# Substitutions in a minibinder against a Trichoderma tautomerase cis-CaaD-like domain-containing protein

Target, the Trichoderma tautomerase cis-CaaD-like domain-containing protein: MPHWLVYHPPSAYADDESKDALVKAVTDFYLGIGLPAFYVVINFIKVAHEDFYVGGARRGPDDKPFVRFTINHVAHNYPDDDQIKREAGDAFNQLLTPLMKGKYDWEFHISETDRRLWKINGFTPPEEDSEGQELWAKENSPVPY

Starting minibinder: SKRRVIERLESLRDEARRDGDPEAEMLEYLIDYARKAGDSDEIFWAAQMLVLIALRMAERARQ

Backbone model:
Amino acid sequence: MPHWLVYHPPSAYADDESKDALVKAVTDFYLGIGLPAFYVVINFIKVAHEDFYVGGARRGPDDKPFVRFTINHVAHNYPDDDQIKREAGDAFNQLLTPLMKGKYDWEFHISETDRRLWKINGFTPPEEDSEGQELWAKENSPVPY
Amino acid sequence: SKRRVIERLESLRDEARRDGDPEAEMLEYLIDYARKAGDSDEIFWAAQMLVLIALRMAERARQ
Repeated sequence: MPHWLVYHPPSAYADDESKDALVKAVTDFYLGIGLPAFYVVINFIKVAHEDFYVGGARRGPDDKPFVRFTINHVAHNYPDDDQIKREAGDAFNQLLTPLMKGKYDWEFHISETDRRLWKINGFTPPEEDSEGQELWAKENSPVPY
Repeated sequence: SKRRVIERLESLRDEARRDGDPEAEMLEYLIDYARKAGDSDEIFWAAQMLVLIALRMAERARQ
């Protein structure tokens, strides 16, 4: 389950079109991987200019905006392999660079969480590659399985 | 599923070879990796790479 927290100042993502572009790129990526669409949750979190600090300095309305992504992967973890984890980071660089380059400074990291600590609408999510996950993908909703 | 990911990788590799796309070698590696995969985390990563390579190939074909 990918949960994206997109921390941004008011001067970034000021219109629906820029938000929709990010939402489409991220959602389509995980759909292509084979996840149910409703697993993808994206929150835009506006941080006032007076509260946004980078390197000890406040980023004001006339400064280049900084966008900070926390990418949470619940239950969909990468193998513990240096090359694989570096390539996973490069994957999100490929995805995000067209949306960020020339507009914003930006940074992300990926956090990983144990699937045993995950619930949706009170259900325990089905195992990957199970009939239950196929049902949830088809219904695009958590249902009894 | 593992089988579905392998089939998609093979199809994309064949396309890359036909088109002379540089991704063909990486796709060969991913096919071998996916065939040997023992758990769903390994398949998840292979599927992620499949999607990314497909996007890069499609972009090159438009150019």

All structures and changes in binding described here were computed, and none was measured.

Candidate 1. Binder Met26 was changed to Leu and Phe44 to Ala. Met26 had only grazed target Glu87, whereas Phe44, on the binder's third helix, had rested against target Ile33, His76 and Tyr78. Predicted binding was greatly reduced, and the starting design remained the parent sequence. No reliable complex was obtained. Removal of the aromatic ring was the likelier cause, although neither substitution was tested alone.

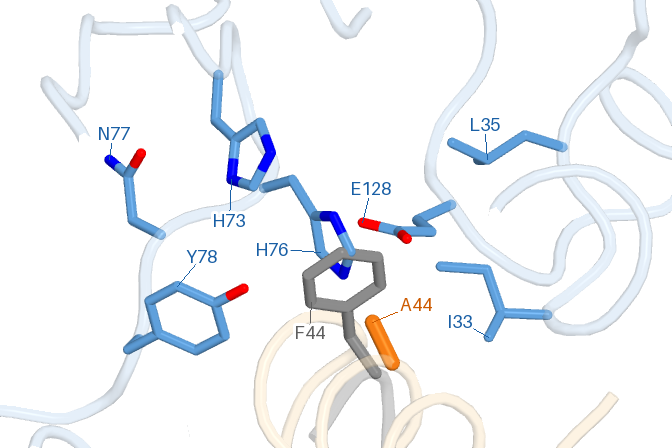
Phe44 to Ala, with the old side chain in gray, the new one in orange and target residues, including Ile33, His76 and Tyr78, in blue. These views use one predicted model apiece and draw its polar contacts as dashes; a bond that most other predictions lack is treated as absent in the text.

Candidate 2. Binder Tyr33, which lay against target Ile84 from the second helix, was changed to Leu. The candidate ranked lower and was discarded. The model could not place it on the target with confidence, suggesting that leucine covered Ile84 less well than a broad ring did.

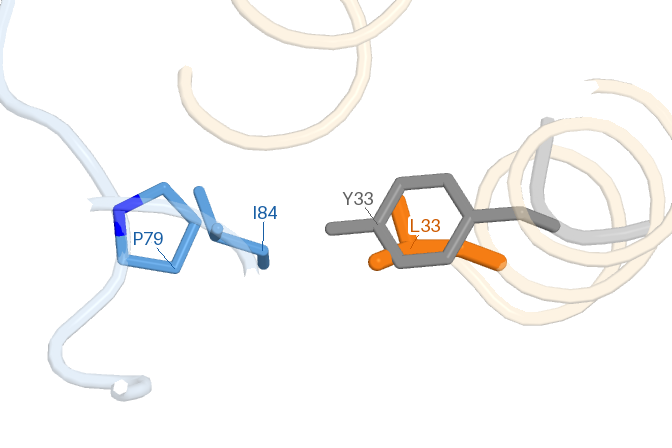
Tyr33 to Leu, beside target Pro79 and Ile84.

Candidate 3. Leu52, on the third helix, was changed to Ala. It had contacted target Phe29, Ala91 and Gln94, and its backbone had hydrogen-bonded to Gln94. The result was a large predicted gain, and this became the parent sequence. Ala52 kept the Ala91 contact and the backbone bond, while binder Trp45 and Gln48 gained hydrogen bonds to the backbone of target Ile84 and Ala88, respectively. The smaller side chain probably let the binder helix settle closer to the target helix.

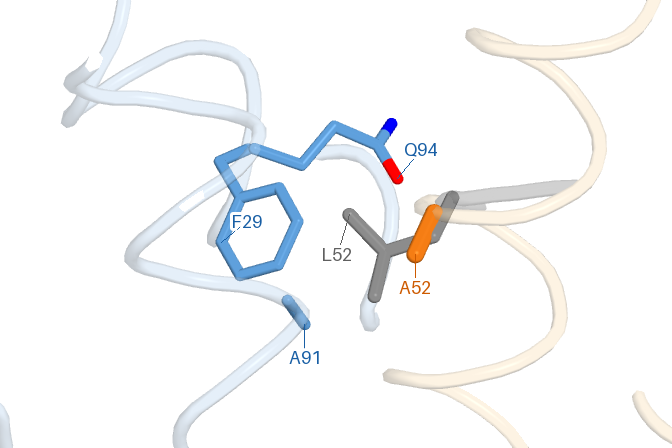
Leu52 to Ala, near target Phe29, Ala91 and Gln94.

Candidate 4. Four third-helix substitutions were combined: Phe44 to Ser, Trp45 to Leu, Gln48 to Phe and Val51 to Phe. The original residues had covered a largely hydrophobic target surface including Phe29, Ile33, Tyr78 and Ile84, with hydrogen bonds from Trp45 and Gln48. By the model, the candidate was far less likely to bind, and it was dropped. No dependable binding mode emerged. Lost rings at 44 and 45, or crowding at 48 and 51, could each have contributed.

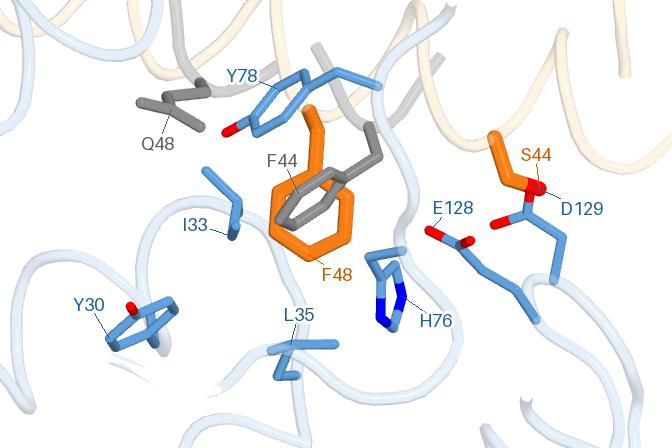
Gln48 to Phe and Phe44 to Ser, with target residues including Ile33, His76 and Tyr78.

Candidate 5. Binder Glu42, in marginal contact with target Pro79, was changed to Met. Predicted binding was reduced, so the parent sequence was retained. Met42 found no stable partner. Binder Met26 and Tyr29 gained contacts with target Glu87 and Asp81, but binder Arg8 and Asp41 lost their hydrogen bonds to the backbone of target Gly32 and Asn77. The effect therefore appeared to be indirect.

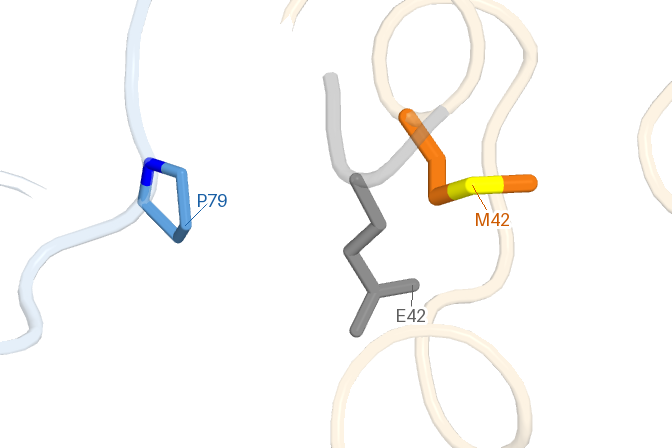
Glu42 to Met, next to target Pro79.

Candidate 6. The substitutions were Tyr33 to Met, Phe44 to His, Ala47 to Ile and Ala52 to Trp. On the target, these residues had touched, in order, Ile84; Ile33, His73, His76 and Tyr78; Ile33; and Ala91 and Gln94. A large predicted loss followed, and none was kept. The binder shifted, with Trp52 spreading over target Glu87, Asp90, Ala91 and Gln94, and His44 leaving target His73 and Tyr78. The backbone bonds to target Gly32 and Asn77 disappeared. Bulk at 52 may have displaced the helix, although its effect was not isolated.

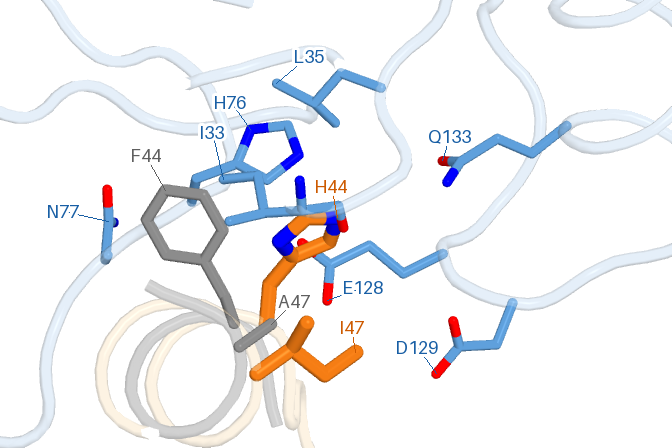
Phe44 to His and Ala47 to Ile, with target residues including Ile33, Leu35 and His76.

Candidate 7. Met49, which contacted target Glu87, was changed to Arg, and Val51, which sat against target Phe29, Gly32 and Ile33, to Trp. The pair was predicted to diminish binding sharply and was rejected. The model gave no trustworthy complex. Arginine might have paired with Glu87, but tryptophan was plausibly too large for the close approach to Gly32.

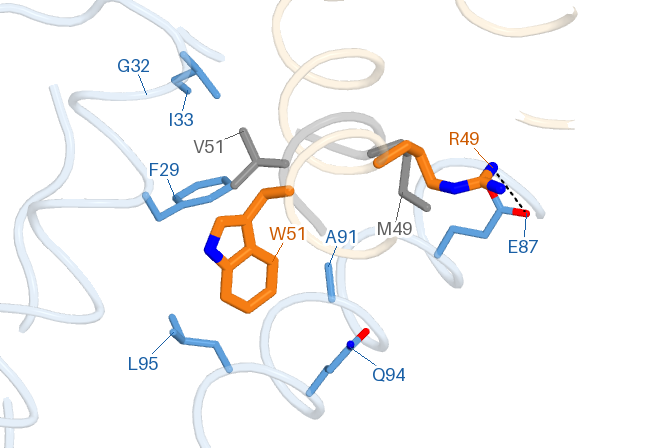
Val51 to Trp and Met49 to Arg, with target residues including Phe29, Gly32, Ile33 and Glu87.

Candidate 8. Phe44 was changed to Trp, Gln48 to Asn, Ile53 to Val and Leu55 to Gln. Phe44 had lain among target Ile33, His73, His76 and Tyr78, and Gln48 had hydrogen-bonded to target Tyr78 and the Ala88 backbone. Ile53 had no lasting contact, and Leu55 only brushed target Phe29 and Gln94. Predicted binding improved, and all four entered the parent sequence. Trp44 additionally reached target Tyr30 and Leu35, while Asn48 kept the Tyr78 bond but withdrew from Ala88. Positions 53 and 55 remained peripheral. Fuller occupation of the pocket around 44 was one plausible contribution.

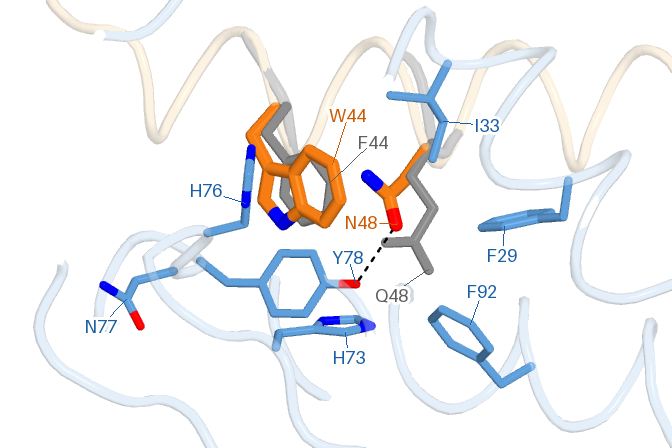
Phe44 to Trp and Gln48 to Asn, with target residues including Phe29, Ile33, His73, His76 and Tyr78.

Candidate 9. Ser1, at the binder's N-terminus and in faint contact with target Asp129, was changed to Gly. Val51, adjoining target Phe29, Gly32 and Ile33, was changed to Ala. This candidate ranked below the parent sequence and was set aside. Gly1 formed a backbone hydrogen bond to Asp129, but Ala51 retained only Phe29, and binder Tyr33 left target Ile84. Alanine probably underfilled the space that valine had occupied.

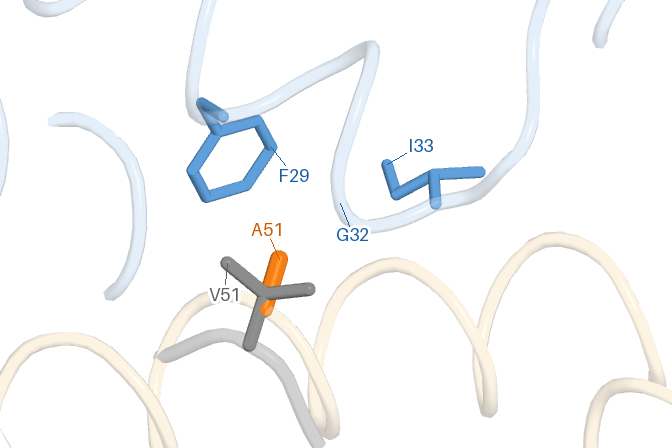
Val51 to Ala, facing target Phe29, Gly32 and Ile33.

Candidate 10. Trp45 was changed to Phe and Met49 to Ile. Trp45 had contacted target Tyr78, Ile84 and Glu87 and hydrogen-bonded to the Ile84 backbone, while Met49 had touched target Glu87 and Ala88. The model rated the candidate less likely to bind, and the parent sequence stood. Phe45 preserved the packing but had no side-chain donor for the hydrogen bond, and Ile49 lost Ala88. Either deficit could have mattered.

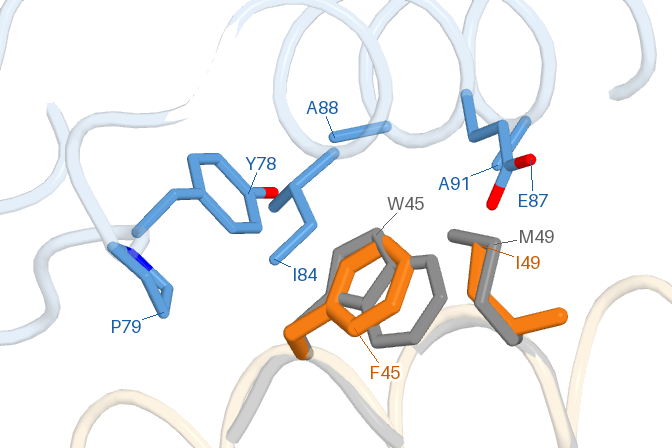
Trp45 to Phe and Met49 to Ile, with target residues including Tyr78, Ile84, Glu87 and Ala88.

Candidate 11. Trp44, seated in the target pocket lined by Tyr30, Ile33, Leu35, His73, His76 and Tyr78, was returned to Phe. Ala52, against target Ala91 and Gln94, was changed to Lys. Predicted binding fell steeply, and neither was adopted. No confident placement was found. Since earlier parent sequences had accommodated Phe44, the long, charged lysine at a closely packed site was the stronger suspect.

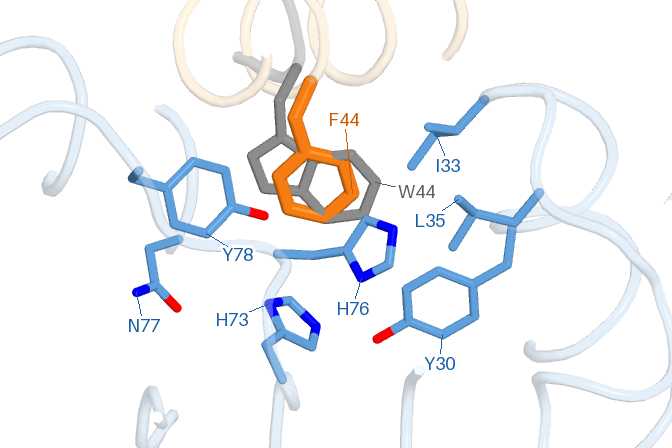
Trp44 to Phe, with target residues including Tyr30, Ile33, Leu35 and Tyr78.

Candidate 12. Asn48, which touched target Phe29 and Ile33 and hydrogen-bonded to target Tyr78, was returned to Gln. The outcome was a predicted loss, so Asn48 stayed. Gln48 nevertheless added target Ala88, Ala91 and Phe92, including a bond to the Ala88 backbone. Binder Asp41 regained its bond to the target Asn77 backbone but left Pro79. These contacts did not explain the result, though the shorter amide may have fitted with less strain beside Trp44.

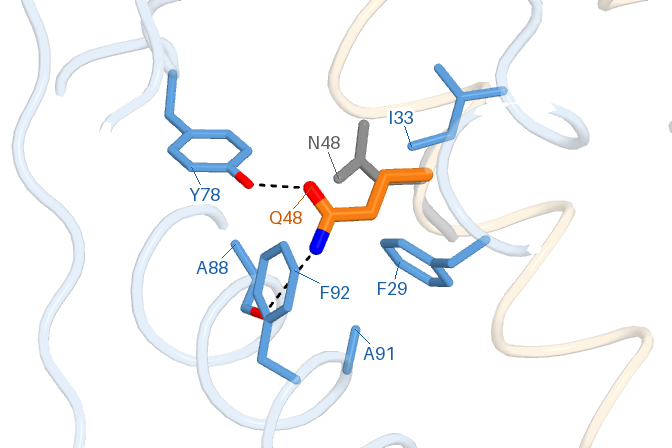
Asn48 to Gln, with target residues including Phe29, Tyr78, Ala88 and Phe92.

Candidate 13. Met26 and Trp45 were each changed to Tyr. Met26 had scarcely reached target Glu87, whereas Trp45 had lain against target Tyr78, Ile84 and Glu87 and bonded to the Ile84 backbone. Together the substitutions were predicted to boost binding, and both were carried forward. Each tyrosine contacted and hydrogen-bonded to Glu87, although Tyr45 gave up Tyr78 and the backbone bond. Hydroxyl donors suit a carboxylate, which likely explained the gain, but their separate shares were unknown.

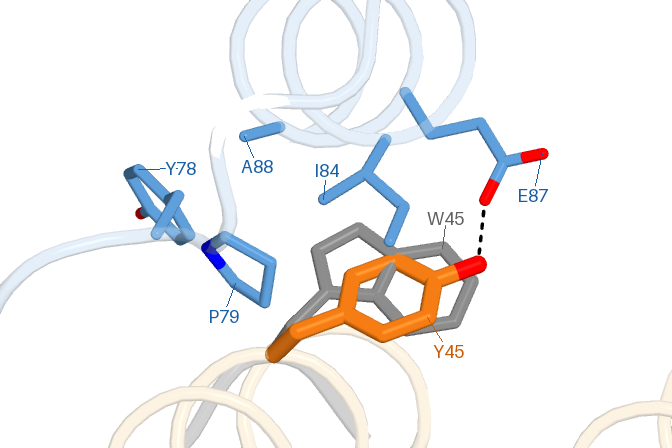
Trp45 to Tyr, with target residues including Tyr78, Ile84 and Glu87.

Candidate 14. Arg4, on the first helix, was changed to Lys, and Ile31, on the second, to Val. Neither had made sustained contact with the target. Predicted binding was essentially unchanged, and the parent sequence was kept. Both new residues also stayed clear of the target, consistent with tolerance of conservative substitutions outside the interface.

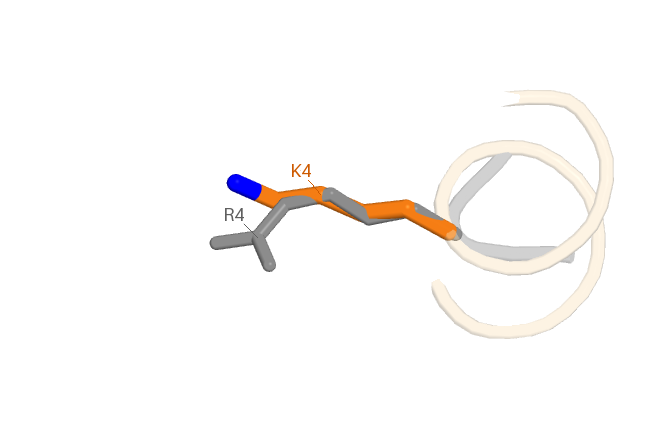
Arg4 to Lys, with no target residue near enough to be drawn.

Candidate 15. Tyr26 was changed to His, Ser40 to Tyr, Trp44 to His and Asn48 to Leu. Tyr26 and Asn48 had hydrogen-bonded to target Glu87 and Tyr78, respectively, Ser40 had touched target Glu128, and Trp44 had filled its pocket. The candidate ranked lower and was not retained. Tyr40 and His44 both bonded to target His76, but His44 otherwise kept only Tyr78. His26 lost Glu87, and Leu48 made only nonpolar contacts. The new bonds apparently did not offset these losses.

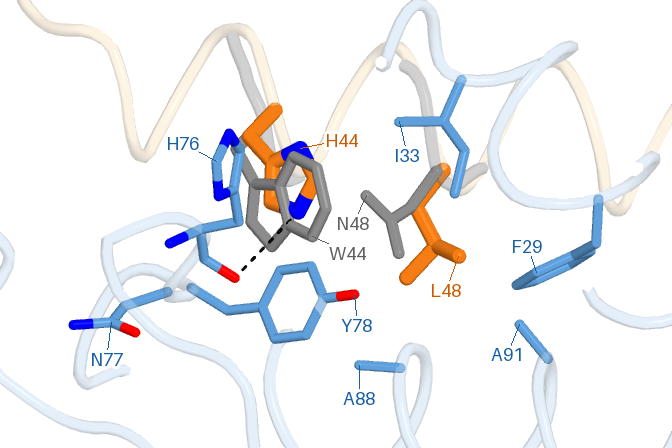
Trp44 to His and Asn48 to Leu, with target residues including Phe29, Ile33, His76 and Tyr78.

Candidate 16. Trp44, in contact with target Tyr30, Ile33, Leu35, His73, His76, Asn77 and Tyr78, was changed to Gln. This substitution alone made the design much less likely to bind, by the model, and was rejected. No credible complex was produced. A flexible polar side chain presumably could not replace the broad indole surface, in keeping with the predicted losses in candidates carrying Ala, Ser or His here.

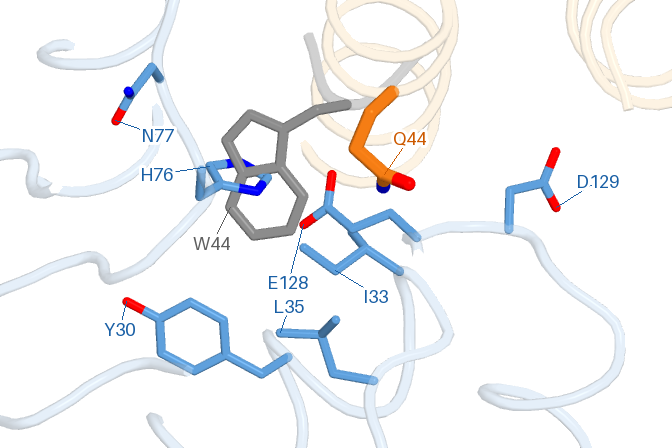
Trp44 to Gln, with target residues including Tyr30, Ile33, Leu35 and His76.

Candidate 17. Arg4 was changed to Lys and Lys36, on the second helix, to Asn. Neither had engaged the target consistently. The candidate ranked about level with the parent sequence, which remained in place. Lys4 just reached target Glu134 and Asn36 found no partner, so both positions probably contributed little.

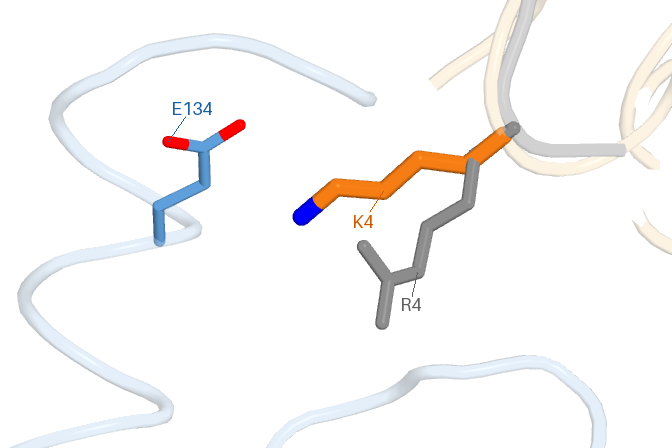
Arg4 to Lys, near target Glu134.

Candidate 18. Arg8 was changed to Lys, Ala47 to Met, Asn48 to Gln and Met49 to Glu. Arg8 had hydrogen-bonded to the target Gly32 backbone and Asn48 to target Tyr78, while Ala47 had skimmed target Ile33 and Met49 had contacted target Glu87. Predicted binding was strongly reduced, and the set was discarded. Met47 rested on Ile33 and Gln48 kept the Tyr78 bond, but Lys8 lost Gly32 and Glu49 put a negative charge beside Glu87. Binder Tyr26 and Ala52 also lost packing with target Glu87 and Ala91. Repulsion and the missing bond probably compounded the loss predicted for Gln48 alone.

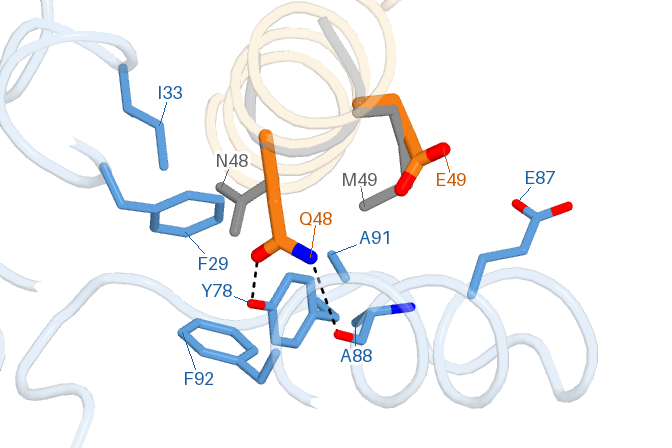
Asn48 to Gln and Met49 to Glu, with target residues including Tyr78, Glu87 and Ala91.

Candidate 13 was the best design overall and ranked far above the start, with a confidently predicted interface. It carried Met26 to Tyr, Phe44 to Trp, Trp45 to Tyr, Gln48 to Asn, Leu52 to Ala, Ile53 to Val and Leu55 to Gln.

Final minibinder: SKRRVIERLESLRDEARRDGDPEAEYLEYLIDYARKAGDSDEIWYAANMLVAVAQRMAERARQ

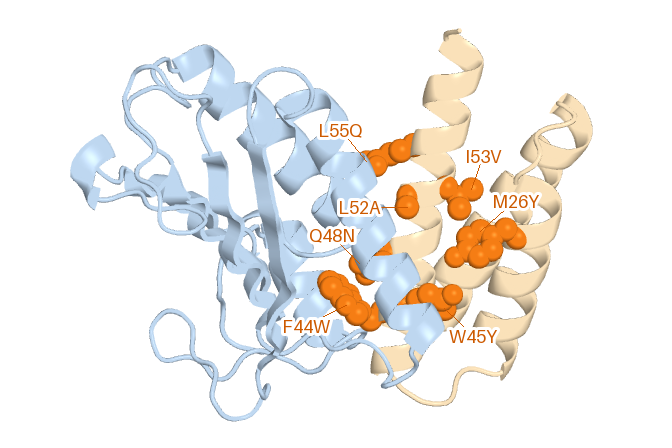
The final complex, with the target in pale blue, the binder in pale orange and side chains differing from the start as orange spheres.

Against this target, the predictions favored an interface carried by the binder's third helix. They called for a large aromatic residue at 44, in the target pocket around Ile33, Leu35, His76 and Tyr78; a short amide at 48, bonded to target Tyr78; a medium hydrophobic residue at 51, against target Phe29 and Gly32; and a small residue at 52, against target Ala91. Tyrosines at 26 and 45 were favored as a pair for bonding to target Glu87, and Tyr33 for covering target Ile84. Binder Arg8 and Arg56 supplied flanking hydrogen bonds to target Gly32 and Gln94, although Arg56 was never varied.

The predictions disfavored Gln at 44 or 48, Leu at 33 and Met at 42. On evidence mostly from combined substitutions, they also argued against small residues at 44, bulk at 51 or 52, and a negative charge near target Glu87. Additional contacts did not by themselves ensure a predicted gain.